# Binder variants against a Fis family transcriptional regulator

Target sequence: MNKPKKRKAAKGAAPLSRQDLLPMVAPLARSISLKNHMALAVFKTGQGNLDLASELLKTLYWAFYLSDGGEVGAAEADFMAAERALKACLIEAQTTDQWGIAEADALHMEVILQLHDRQLASMPVHRLEKAKQRLFRLMEKDGGFPSFAMERSSVSTA

Starting minibinder: MSEEDRELLSFLQVTRKFLVDTRDEYRRMIPSAEKILARLQAQGSGEKNEKNIKLIKEVIKEFRQEVKNFNEEIALHDELIEEVQS

This is the structural model for those sequences.
Amino acid sequence: MNKPKKRKAAKGAAPLSRQDLLPMVAPLARSISLKNHMALAVFKTGQGNLDLASELLKTLYWAFYLSDGGEVGAAEADFMAAERALKACLIEAQTTDQWGIAEADALHMEVILQLHDRQLASMPVHRLEKAKQRLFRLMEKDGGFPSFAMERSSVSTA
Amino acid sequence: MSEEDRELLSFLQVTRKFLVDTRDEYRRMIPSAEKILARLQAQGSGEKNEKNIKLIKEVIKEFRQEVKNFNEEIALHDELIEEVQS
């Protein structure tokens, strides 16, 4: 027989109730934010690579799907500007083996990362995971990253 | 198992999956950063190059620390899952 979950010295991540869900998210939020901001910082020095670019693109689309719920979002134009910046960087890098991002383009992705930090800090883990699985399913179906143009067309044909 | 235990187990399992996926993202990025470091070290000395080397070493250090932190959290979740299932 399972005992009621009591507040033991669980090592920082054991929720006891629904009211504990937000504290469970905070350590994850800080860690994911570190990953994202350091990856962009590496690109700003010209020292990126395909793996770092892929992770930034995943974060962009993840933030977009989290915004679709309406709780913490940004203008669609902000997402489109960041998408354009990252994809242009990726195309250029694959041609020239120069893995950098121009300062003006990096600002577009910084807007999205700041939004995503707020999403991570305020959303329950099950919402974060659901949006991430949606991204992965769409990537498997299409054989690559989605595009915002494809997402708008897909919604209209529902 | 009670409905409360089933809900708690589901939450722990989802959280554990999220922790594992995030740790694996860090794990994939570390070898990529190590390749960048090796390239920079092979290019020789210079003030700009030394600054880039310092940045990449710090990235690798921080990412390795986060993998350790996630492994500890995963282990904690495994213990809690076993408690709920016992």

All structures and binding changes here are computational predictions, not experimental observations.

## Along the binder's first helix

Q: In the starting design, our initial parent sequence, Lys17 touches target Glu129, and Ser32 hydrogen-bonds to target Asn49 and Asp51. Would Lys17 to Ala with Ser32 to Glu make binding worse or better?

A: Far worse, the model predicts, and it finds no reliable binding arrangement. Glutamate may be too large for serine's polar niche, although either replacement could be responsible.

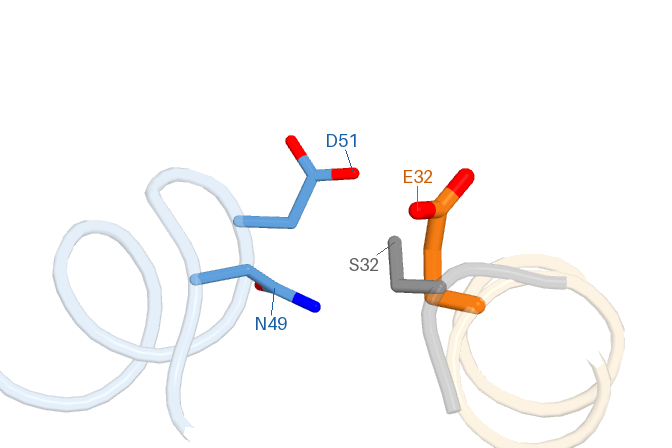
Ser32 to Glu, with the old side chain gray, the new one orange, and target Asn49 and Asp51 blue. In every panel, a dashed line is a polar contact in that particular model; only those that persist from model to model count as bonds in the text.

Q: Binder Thr15 grazes target Val125. Does Thr15 to Glu weaken binding?

A: No, predicted binding looks unaffected. Glu15 rests on target Val125 and binder Leu8 reaches target Pro15, while binder Phe18 loses target Leu28. These changes may cancel, and the parent sequence stays.

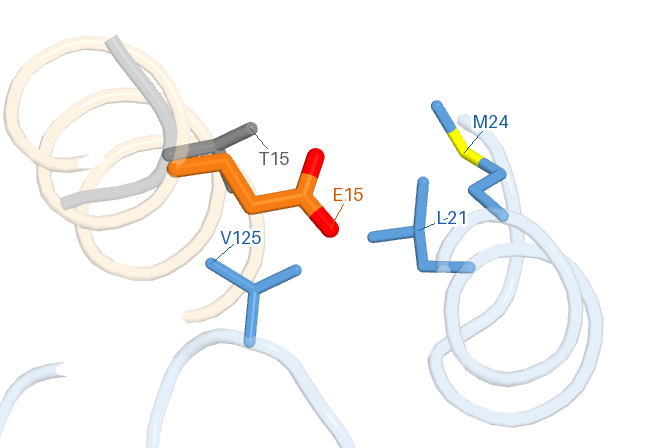
Thr15 to Glu, with target Leu21, Met24 and Val125.

Q: Binder Asp5 has no steady target contact, whereas Met29 nestles against target Lys35, Leu52 and Glu55. Would Asp5 to Gln with Met29 to Tyr loosen the binder's grip?

A: Yes, its predicted grip loosens greatly, leaving no dependable model of the complex. A rigid ring may crowd position 29, but that replacement is not tested alone.

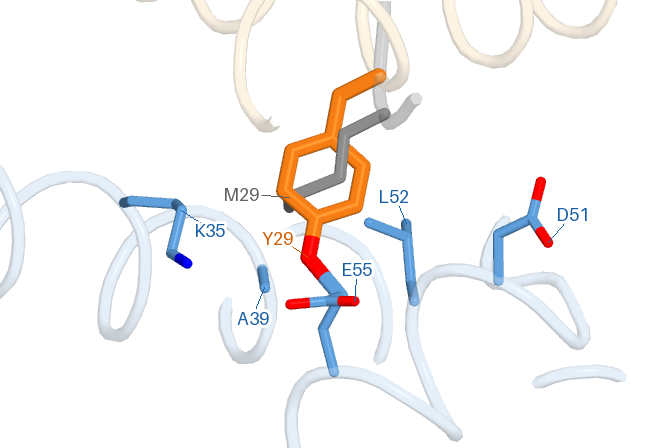
Met29 to Tyr, with target Lys35, Asp51, Leu52 and Glu55.

Q: Binder Phe18 contacts target Leu28, Ile32, Trp62, Val125 and Leu128. Binder Tyr26 touches target Lys35 and hydrogen-bonds to target Ser31's backbone. Would Phe18 to His with Tyr26 to Phe bind more weakly or more strongly than the parent sequence?

A: More weakly, by prediction. His18 touches target Leu28 and hydrogen-bonds to Glu129, while Phe26 lies against target Ser31 and Lys35. The binder shifts, and its Phe11 and Val14 lose contacts. Polar histidine may suit the hydrophobic patch poorly, and losing tyrosine's hydrogen-bonding hydroxyl may also hurt.

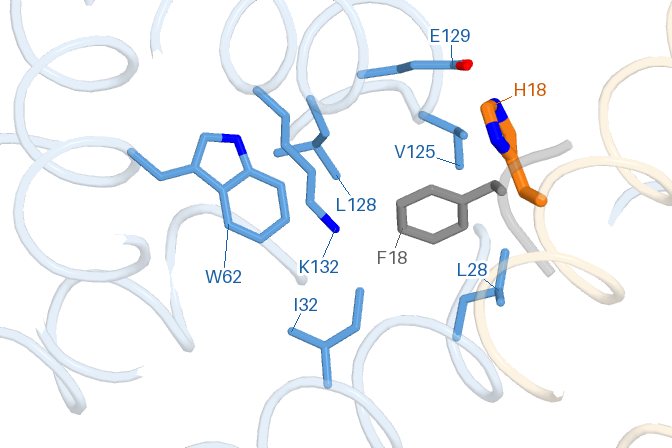
Phe18 to His, with target Leu28, Ile32, Trp62 and Glu129.

Q: Binder Phe11 rests on target Leu21, and binder Ser32 bonds to target Asn49 and Asp51. Does Phe11 to Trp with Ser32 to Lys make a better binder?

A: No, a far poorer one is predicted, with no trustworthy placement. Opposite charges at position 32 both accompany large losses, suggesting a size problem, though tryptophan may contribute.

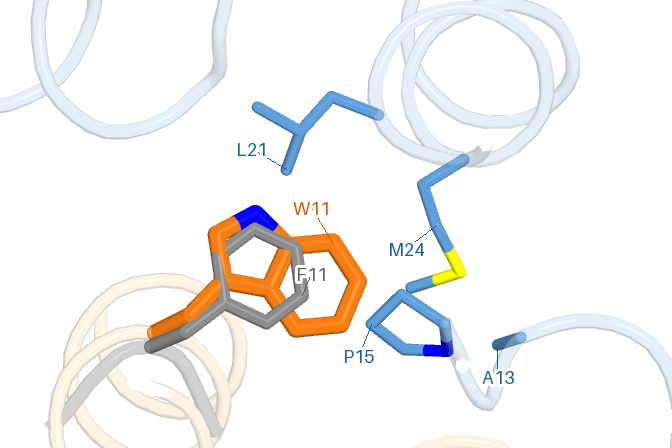
Phe11 to Trp, overlaid on the parent sequence's pose, with target Pro15, Leu21 and Met24.

Q: Phe11 to Lys replaces that same ring beside target Leu21. Is this variant better, worse or tied?

A: Tied, in the prediction. Lys11 has no lasting contact, and binder Leu19 loses target Leu28. The ring appears dispensable here, but the parent sequence stands.

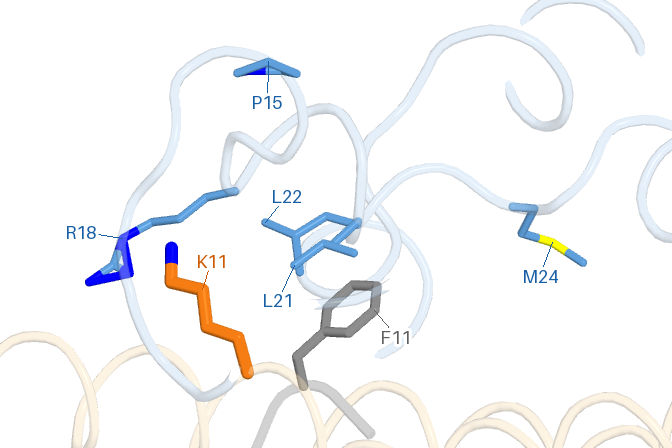
Phe11 to Lys, with target Arg18, Leu21 and Leu22.

## The second helix and the target's Gln47 loop

Q: Binder Glu66 hydrogen-bonds to target Ser31, while binder Leu80 lacks a steady partner. Would Glu66 to His with Leu80 to Tyr worsen or improve binding?

A: Neither, the model suggests. His66 keeps the bond and touches target Leu34, and Tyr80 reaches target Leu16. Binder Phe18 trades target Leu28 for Met24, and binder Glu73 picks up Leu28. The added contacts bring no evident benefit, so neither replacement is kept.

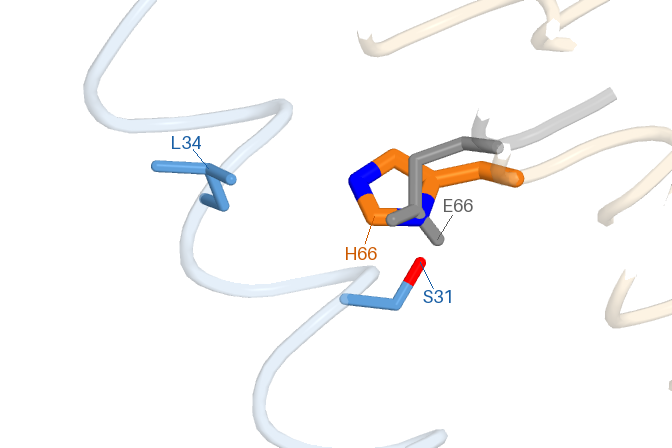
Glu66 to His, with target Ser31 and Leu34.

Q: Binder Glu83 only brushes target Lys8. Does Glu83 to Leu weaken binding?

A: No, computed binding is about unchanged. The binder shifts and Leu83 finds no steady contact, so this position is probably peripheral. Glu83 stays.

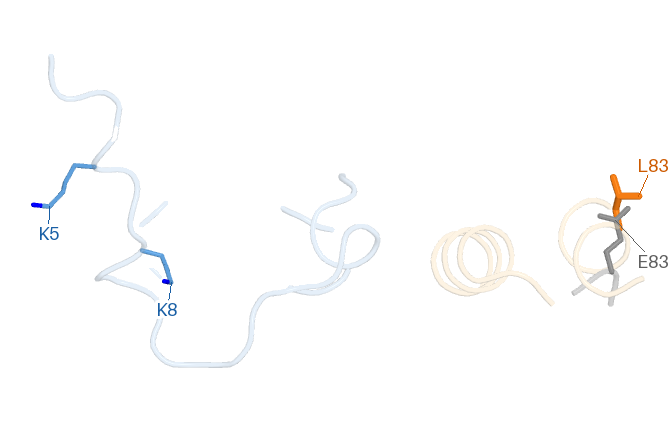
Glu83 to Leu, with target Lys5 and Lys8.

Q: Binder Ser32 hydrogen-bonds to target Asn49 and Asp51, and binder Arg39 to target Gln47. Would a variant with Ser32 to Tyr and Arg39 to Tyr lose grip?

A: Yes, a large loss is predicted, and no convincing complex forms. Every larger residue tried at position 32 accompanies this result, which suggests tight space, although each comes with a second replacement.

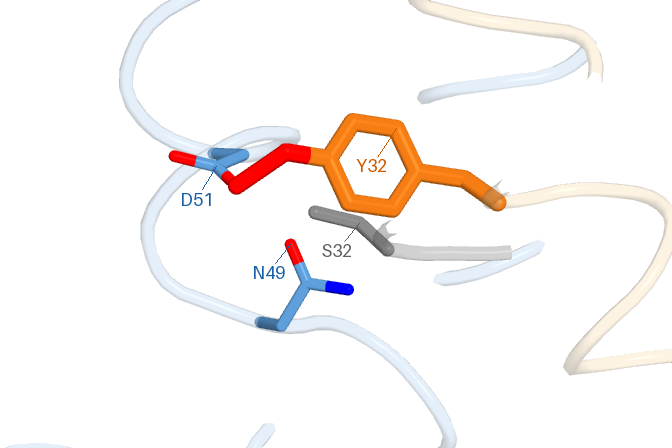
Ser32 to Tyr, with target Asn49 and Asp51.

Q: Binder Asn52 lies against target Gln47. Would Asn52 to Leu give weaker or stronger binding?

A: Probably neither, as the predictions are roughly equal. Leu52 touches target Thr45 instead, while binder Lys17, Thr22 and Phe63 lose target Glu129, Ile32 and Lys35, respectively. The new packing may merely offset those losses, and Asn52 remains.

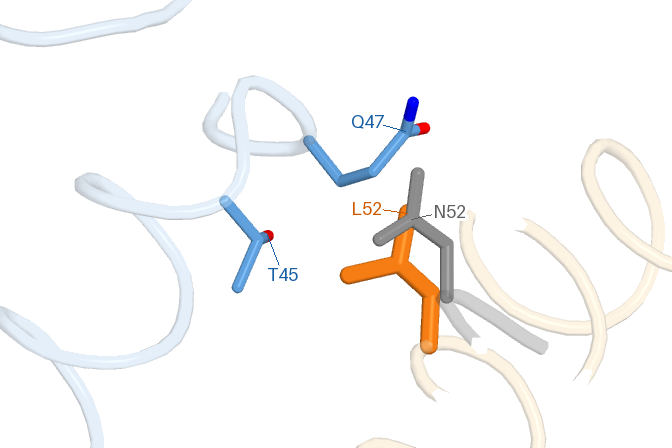
Asn52 to Leu, with target Thr45 and Gln47.

## The hydrophobic patch around target Val125

Q: Binder Thr15 skims target Val125, and binder Val84 has no stable contact. Does Thr15 to Ile with Val84 to Leu improve on the parent sequence?

A: No, they are predicted to be on par. Ile15 settles against target Val125, a reasonable hydrophobic match, while Leu84 stays unengaged. Binder Val14 loses target His126, and binder Arg39 its bond to target Gln47, perhaps cancelling any gain. Neither replacement is retained.

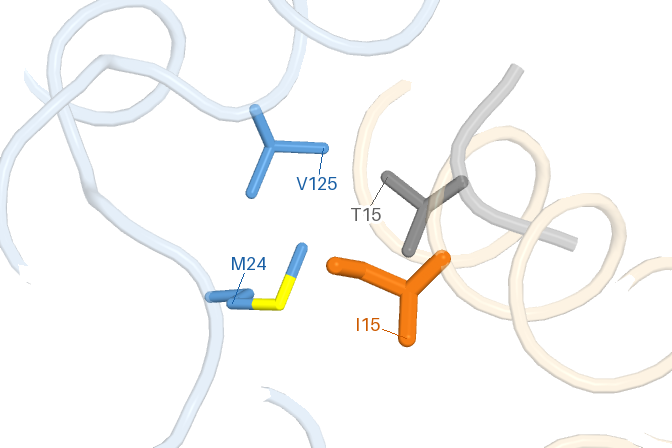
Thr15 to Ile, with target Met24 and Val125.

Q: Binder Phe18 sits among target Leu28, Ile32, Trp62, Val125 and Leu128. Is Phe18 to Leu better, worse or a tie?

A: Better, by the model's estimate, so Leu18 joins the parent sequence. Of those partners it keeps only Trp62, but the binder shifts: its Ser10 hydrogen-bonds to target His126, and its Phe11 trades target Leu21 for Leu22 and Val125. A smaller side chain that remains hydrophobic, unlike histidine, may let the helix seat more comfortably.

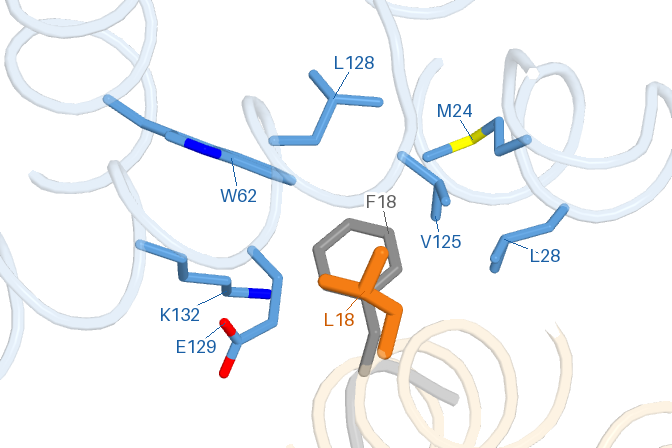
Phe18 to Leu, with target Leu28, Trp62, Val125 and Leu128.

## The target surface from Pro27 to Glu55

Q: Binder Leu55 now only grazes target Ala41, Val42 and Thr45. Binder Glu66 hydrogen-bonds to target Ser31 and touches Leu34. Would Leu55 to Phe with Glu66 to Gln make binding worse or better?

A: Far better, according to the prediction, and both are carried forward. Phe55 presses against the residues leucine grazed, while Gln66 keeps glutamate's contacts. Binder Leu18, Ile36 and Glu62 gain target Val125, Gly48 and Leu34, respectively. The ring plausibly fills a gap, though removing the charge at position 66 may also help.

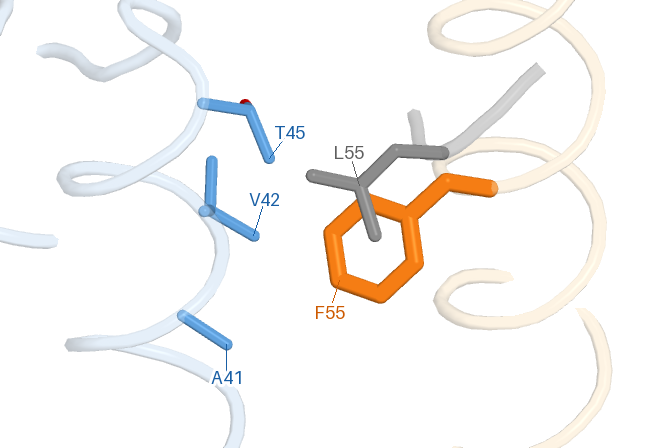
Leu55 to Phe, with target Ala41, Val42 and Thr45.

Q: Binder Met29 contacts target Lys35, Leu52 and Glu55, and binder Phe70 covers target Leu28 and Ser31. Does Met29 to Leu with Phe70 to Asp weaken binding?

A: No, it strengthens predicted binding, and both enter the parent sequence. Leu29 keeps methionine's partners and adds target Asp51, while Asp70 hydrogen-bonds to target Ser31 as binder Gln66 releases it. Binder Thr22 and Tyr26 also close on Ser31. Binder Ile36 trades target Gly48 for Asn49, and binder Leu18 loses target Val125. Compact leucine may fit where tyrosine seemingly cannot, and aspartate suits a polar partner, but their contributions cannot be separated.

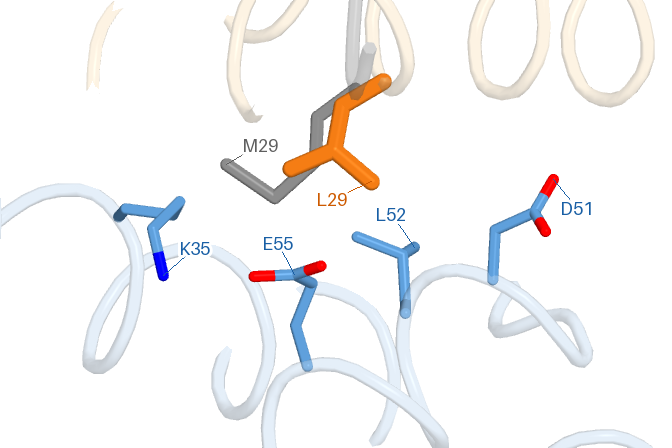
Met29 to Leu, with target Lys35, Asp51, Leu52 and Glu55.

Q: Binder Ile36 leans on target Gln47 and Asn49, and binder Leu80 brushes target Met24. Would Ile36 to Tyr with Leu80 to Tyr loosen the grip?

A: No, the modelled grip stays about the same. Tyr36 hydrogen-bonds to target Gln47, and Tyr80 contacts target Ala9, Leu16 and Met24. However, binder Ser32 loses its bond to target Asn49, and binder Leu40 and Phe55 lose target Gln47 and Ala41, respectively. The trade seems even, and the parent sequence stays.

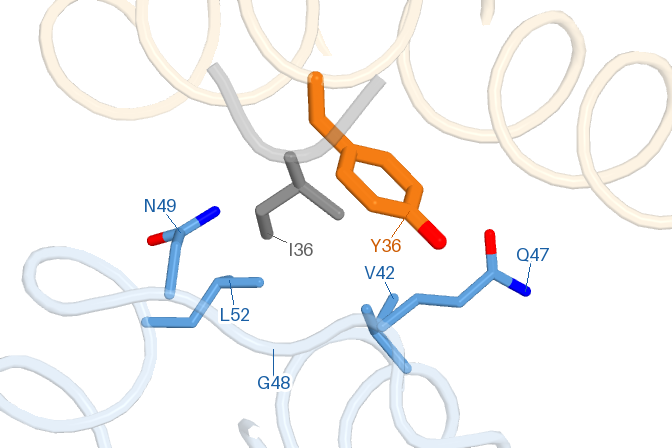
Ile36 to Tyr, with target Gln47, Gly48 and Asn49.

Q: Binder Leu19 touches target Leu28. Would the Leu19 to Phe variant bind more weakly or more strongly?

A: Roughly equal binding is expected. Phe19 keeps target Leu28 and adds Pro27, but leucine apparently suffices and is retained.

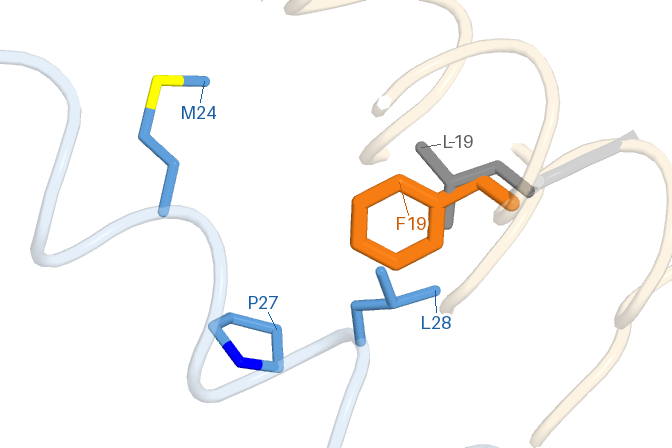
Leu19 to Phe, with target Met24, Pro27 and Leu28.

## The whole interface

The best design carries Phe18 to Leu, Met29 to Leu, Leu55 to Phe, Glu66 to Gln and Phe70 to Asp, and is predicted to bind far better than the start.

Its sequence: MSEEDRELLSFLQVTRKLLVDTRDEYRRLIPSAEKILARLQAQGSGEKNEKNIKFIKEVIKEFRQQVKNDNEEIALHDELIEEVQS

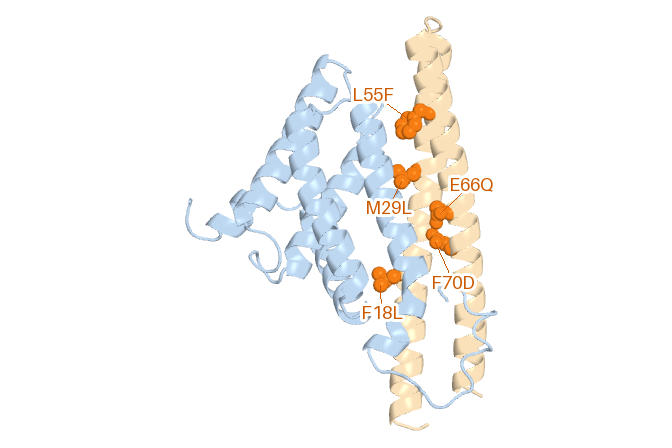
The whole complex, with the target pale blue, the binder pale orange and side chains differing from the start as orange spheres.

The predictions favor hydrophobic side chains sized to their sites. On the binder's first helix, Phe11, Val14, Leu18 and Leu19 cover the patch around target Leu28 and Val125, although Leu18's exact partners vary between models. Binder Leu29 fits between target Lys35 and Leu52. On the second helix, Phe55 covers target Ala41, Val42 and Thr45, while Val59 and Phe63 meet target Met38. Of the retained replacements, only Leu18 is shown to help by itself.

They also favor polar partners around this packing: a small Ser32 for target Asn49 and Asp51, Tyr26 and Asp70 for target Ser31, and Glu25 for salt bridges with target Lys35, Lys58 and Lys132. Neutral Gln66 lies beside target Leu34.

With the caution that the evidence comes from paired replacements, the predictions argue against large residues at binder position 32, tyrosine at 29, and histidine at 18 combined with phenylalanine at 26. Extra contacts from binder positions 15, 19 and 80 bring no clear predicted gain.